Student: The target is an RNA-binding protein from Eubacteriales: MAKIIDLKILPEYFSPVEKGVKKFEIRYNDRDYAVGDMLILREYDGECYTGRRVAVKITYIFNGGTYGVSDGYVILSIEKIKRRDRNVKKNN

The starting binder is a nanobody, numbered sequentially along its chain: QVQLQESGGGLVQAGGSLRLSCAASGSDVSLYMSTWYRQAPGKQREWVATMIYSEDIDYASSVEGRFTLSRDNAKNTVYLQMNSLKPEDTAVYYCNLYDVYDDYWGQGTQVTVSS

Predicted starting complex, target first:
């Protein structure tokens, strides 16, 4: 089953993800990440949550221990999750 | 569609208490992260508290120790118990239900704390 995982993200990295420019996350793999898992990245400035958040889906995982990425870390390819279209009136 | 109705706001003297309610219809509140925000006139909206999927709760530092977020699944309602109210808590309080696909907002309830 795909998991929903809540993660803190610093404002510096939040903004590019929210804009769709930053399409990866580097994390220590303490959450058993899997392709298809969904992340809610909650903006956290080091003292408080700001209240901003963005939802993304893991599309690929690079496991560390090679190419200069430390063992135990992963690089997660992410894409923003398309929100439901609440204005579509054509259906049946 | 999910609809949210906040209630429980009003006028209260500093040091007093209020309990805000956010009643949902159209889906179960337990399926969402539940958040309260507030907005005072002329200010940007401020995050107050969130219950995440694991039911852990995070509070803004300005309200921690005074406010308690809770949920009653049988009544499909999220609450914000506000104690030791201060004039700076004066704002319109908004309930929000959020998941990976949906972002629902109520219309807000006014809280006014007089000194």

How does it sit?

Tutor: It lies across the target's strands and adjoining loops. CDR3 covers a hydrophobic patch formed by target I4, M38 and I40, and meets target R53, R83, R84 and R86. CDR1 and CDR2 gather around target R42, while the framework meets the target's Y49 to G51 loop. All structures and binding changes here are computed, and none is confirmed by measurement.

Student: Binder Y53 rests against target I4 and I40. Does predicted binding get worse or better with Y53F?

Tutor: Worse, most likely. Phenylalanine touches the same residues without the hydroxyl, so the local contacts do not explain the drop. Elsewhere, binder D102 stops packing against target R84.

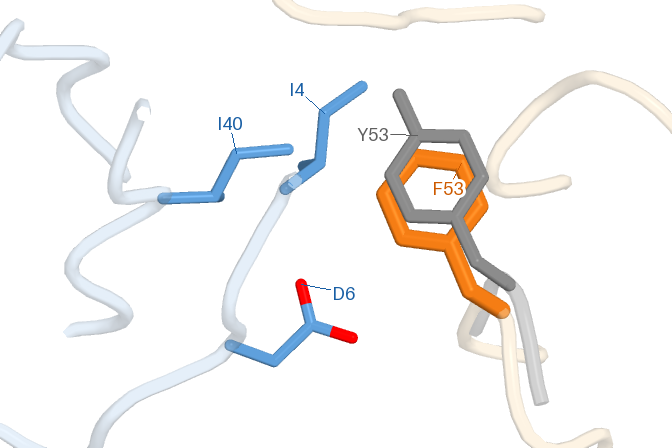
Y53F, with the old side chain gray, the new one orange, and target I4, D6 and I40 blue. Dashes in these pictures mark polar contacts in a single prediction; the discussion ignores those that don't recur across predictions.

Student: Binder D99, in CDR3, has a backbone hydrogen bond with target R83. Is D99W expected to enhance or reduce affinity?

Tutor: It is expected to reduce it greatly. The variant cannot be placed reliably on the target, so any explanation is tentative, but the bulky indole may disturb the loop's shape.

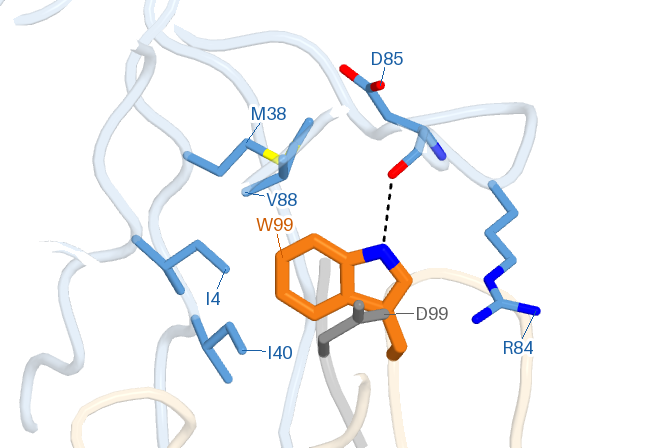
D99W, with target I4, M38, I40, R84, D85 and V88.

Student: Back at binder Y53, beside target I4 and I40, categorise Y53L: affinity-enhancing, reducing or neutral.

Tutor: Predicted to be enhancing, and this variant becomes the parent sequence. Leucine keeps only the contact with target I4. A compact aliphatic side chain may fit here more easily than either aromatic ring, though the contacts alone do not explain the gain.

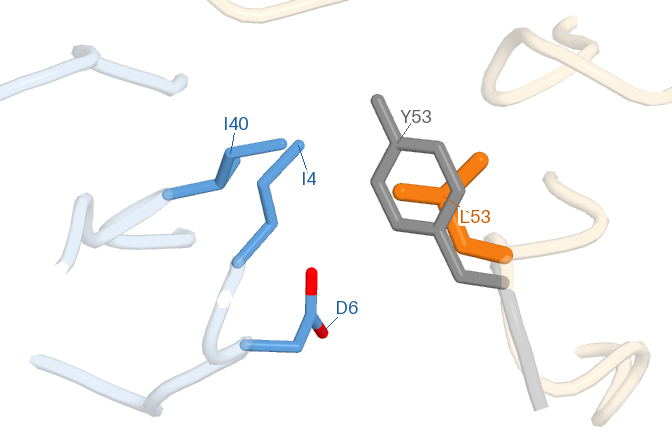
Y53L, with target I4, D6 and I40.

Student: Binder M33, in CDR1, now touches target I40. Is modelled binding worse or better with M33Y?

Tutor: Better, most likely, so M33Y joins Y53L in the parent sequence. Tyrosine lies against target D6, I40 and R42 and hydrogen-bonds to D6. A ring with a polar tip probably suits this boundary between hydrophobic and charged surface. Binder D103 also gains a salt bridge to target R83, while some packing elsewhere is lost.

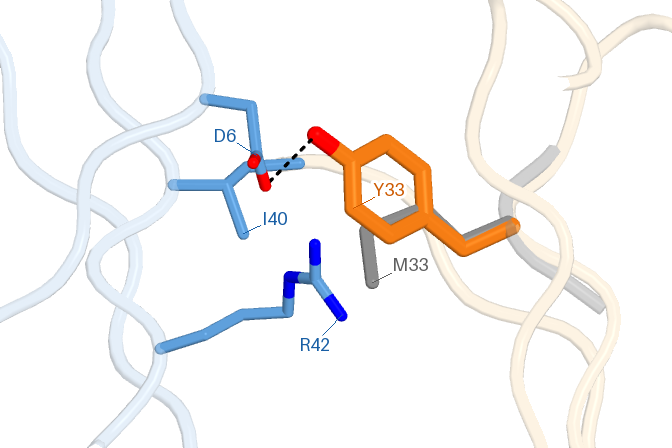
M33Y, with target D6, I40 and R42.

Student: Binder N96, in CDR3, hydrogen-bonds to target R53. Should N96P enhance or reduce affinity?

Tutor: A large reduction is expected. Proline makes no lasting contact, the binder shifts, and the hydrogen bonds from binder Y33 to target D6 and binder Y37 to target R53 disappear. Losing the amide while constraining the backbone probably costs more than the shifted pose's new contacts return.

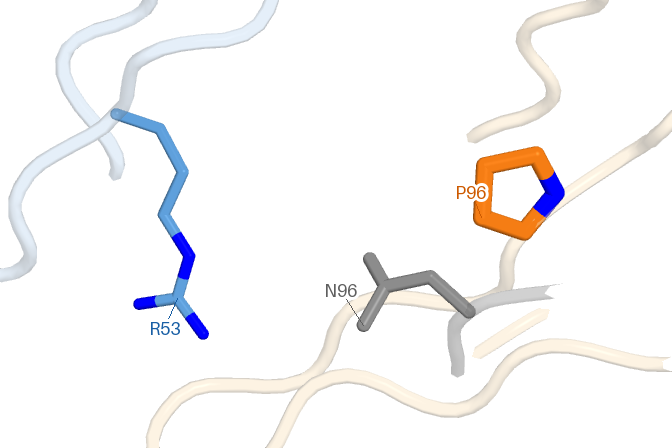
N96P, with target R53.

Student: Binder D103, in CDR3, forms salt bridges with target R53 and R83. How would you categorise D103W?

Tutor: Strongly affinity-reducing, by prediction. Tryptophan lies against both arginines and has a backbone hydrogen bond with target R86, but the salt bridges are gone. Packing seems a poor substitute for negative charge in this basic region.

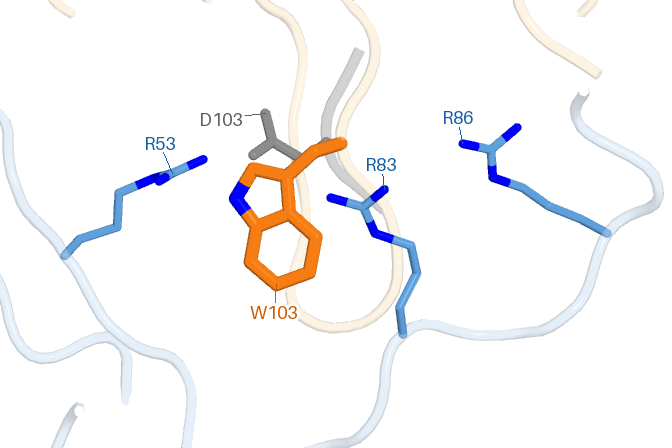
D103W, with target R53, R83 and R86.

Student: Binder V100, in CDR3, touches target I4, M38, I40, A55 and I81. Does V100P make predicted binding worse or better?

Tutor: Better, most likely, and the parent sequence takes it on. Proline retains target I4, M38 and I40, and both it and binder D99 regain backbone hydrogen bonds with target R83, although binder D103 loses its bridge to that arginine. The ring may hold the loop in a favorable shape.

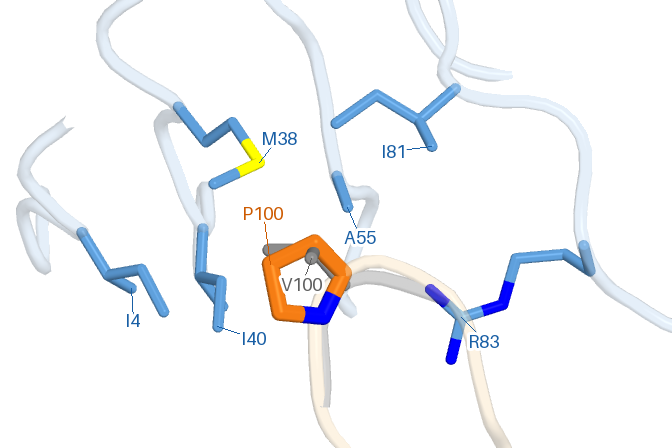
V100P, with target I4, M38, I40, A55, I81 and R83.

Student: Binder D58, in CDR2, forms a salt bridge with target R42 and touches target Y49. Is D58F expected to enhance or reduce affinity?

Tutor: Expected to reduce it sharply. Phenylalanine touches both residues but cannot pair with the arginine's charge, which is the likely cost. Binder Y37 also loses its hydrogen bond to target R53.

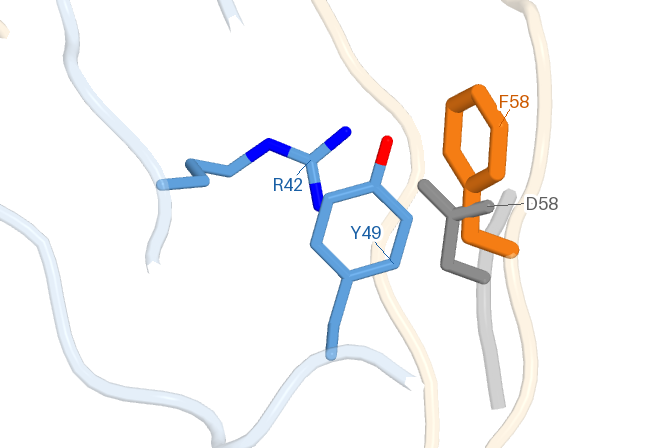
D58F, with target R42 and Y49.

Student: Categorise D58L, another replacement of that aspartate beside target R42 and Y49.

Tutor: Predicted to be strongly affinity-reducing. Leucine touches only target Y49, and binder Y37 loses its hold on target G51. Again, hydrophobic contact apparently cannot make up for the salt bridge.

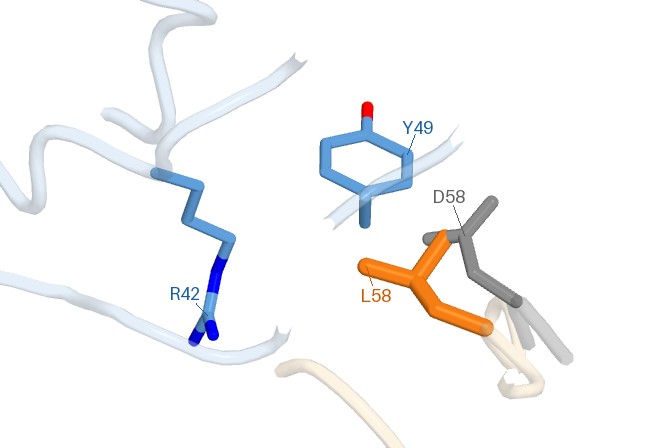
D58L, with target R42 and Y49.

Student: Binder P100 sits on target I4, M38 and I40, with a backbone hydrogen bond to target R83. Is predicted binding worse or better with P100F?

Tutor: Much worse, most likely. Phenylalanine reaches the same patch, but the hydrogen bond goes, the binder moves, and binder Y98 parts from target I40 and R83. The large ring may not fit the loop shape that proline supports.

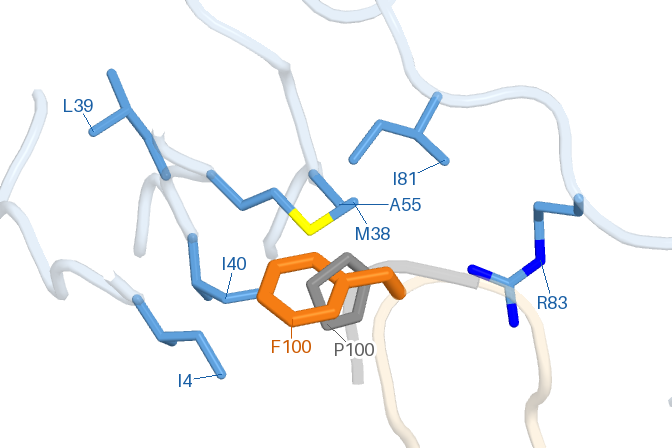
P100F, with target I4, M38, L39, I40, A55, I81 and R83.

Student: Binder T50, in CDR2, only grazes target R42. Would you expect T50M to enhance or reduce affinity?

Tutor: The expectation is a large reduction. Methionine reaches target Y49, while binder Y37 stops packing against target G51. The longer chain may crowd its neighbors, though these small changes hardly explain so large a drop.

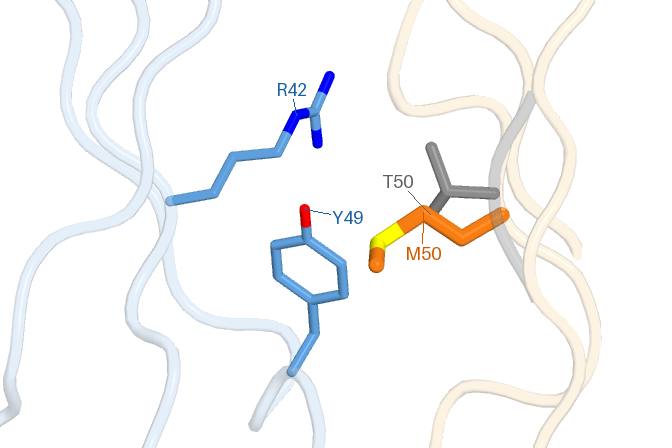
T50M, with target R42 and Y49.

Student: Return to binder P100, on the hydrophobic patch and bonded to target R83. Which category fits P100L?

Tutor: Strongly affinity-reducing, as modelled. Leucine keeps the patch and adds target I81, but loses the backbone hydrogen bond, and binder Y98 and Y101 each lose some packing. Loop geometry seems to matter more than added hydrophobic bulk.

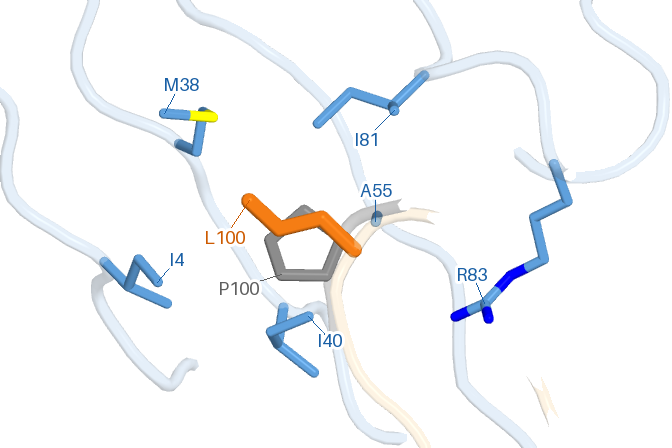
P100L, with target I4, M38, I40, A55, I81 and R83.

Student: D58G removes the binder side chain that meets target R42 and Y49. Does predicted binding get worse or better?

Tutor: Far worse, most likely. Glycine has no stable contact, and the other contacts stay as they are. Together with phenylalanine and leucine, this points to the salt bridge as the aspartate's main contribution.

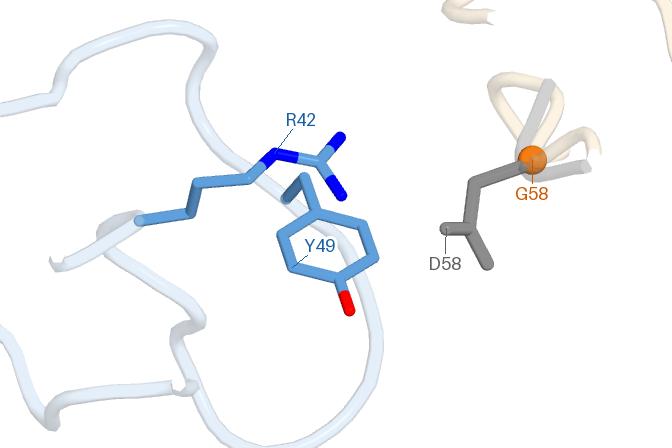
D58G, with target R42 and Y49.

Student: Binder Y33 hydrogen-bonds to target D6 and lies against target I40 and R42. Is Y33A expected to be enhancing or reducing?

Tutor: Expected to be strongly reducing. Alanine appears too short to keep any of those contacts. Binder I52 regains contact with target R42, evidently without making up the loss.

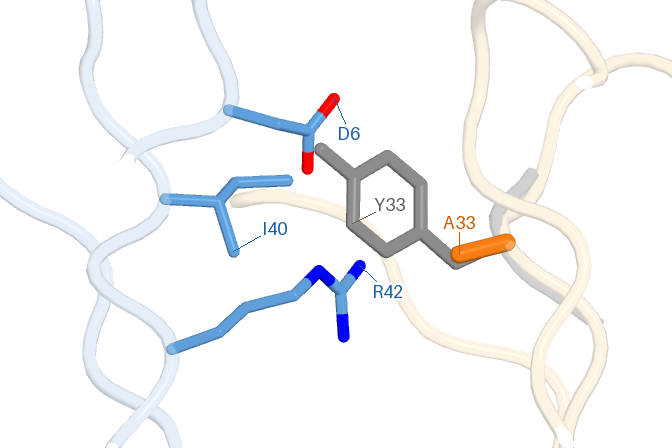
Y33A, with target D6, I40 and R42.

Student: Binder Y104, in CDR3, has no persistent target contact in the parent sequence. Categorise Y104W.

Tutor: Predicted to be roughly affinity-neutral, so the parent sequence stays. Tryptophan reaches target R86, while binder D99 and P100 lose their backbone hydrogen bonds with target R83. The gain and losses may cancel.

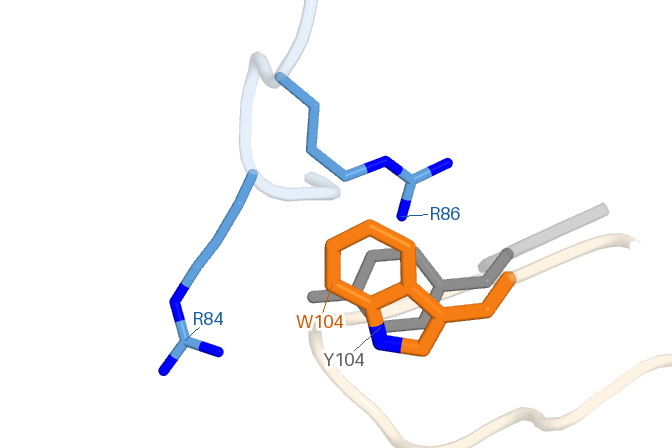
Y104W, with target R84 and R86.

Student: At binder Y33, against target D6, I40 and R42, does Y33K make modelled binding worse or better?

Tutor: Much worse, most likely. No dependable binding arrangement emerges, so its contacts are unknown. Lysine could in principle pair with target D6, but it lacks the ring and may be repelled by target R42.

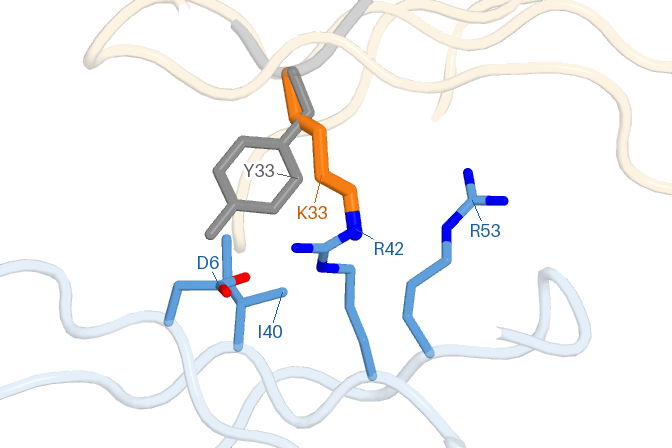
Y33K laid onto the parent sequence's pose, with target D6, I40, R42 and R53.

Student: Which design comes out best overall?

Tutor: The one carrying M33Y, Y53L and V100P, which is predicted to bind far better than the start, with a confidently modelled interface: QVQLQESGGGLVQAGGSLRLSCAASGSDVSLYYSTWYRQAPGKQREWVATMILSEDIDYASSVEGRFTLSRDNAKNTVYLQMNSLKPEDTAVYYCNLYDPYDDYWGQGTQVTVSS

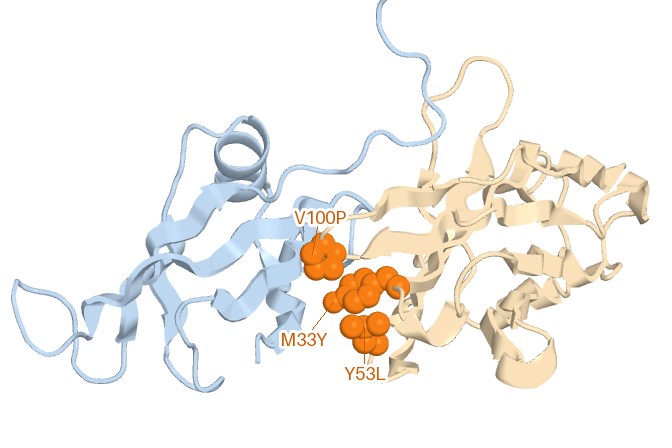
The final complex, with the target pale blue, the binder pale orange, and side chains that differ from the start as orange spheres.

Student: What does this target want from a binder?

Tutor: The predictions favor compact hydrophobic side chains over the target's hydrophobic patch: proline at binder position 100 against target I4, M38 and I40, and leucine at binder 53 against target I4. At the patch's edge, they favor tyrosine at binder 33, whose hydroxyl reaches target D6.

The surrounding arginines appear to want charged or polar partners, with binder D58 pairing with target R42, and binder D103 and N96 with target R53. Binder D99 is best retained, perhaps for the shape of CDR3. Binder Y37, W47, Y98, Y101 and D102 also carry the modelled interface, though no variant tests them.

The predictions disfavor trading salt bridges for hydrophobic contact, adding bulk at binder 50, 99 or 100, and putting alanine or lysine at binder 33. Proline depends on its setting: it is favored at binder 100, but not at 96, where it removes a hydrogen bond to the target.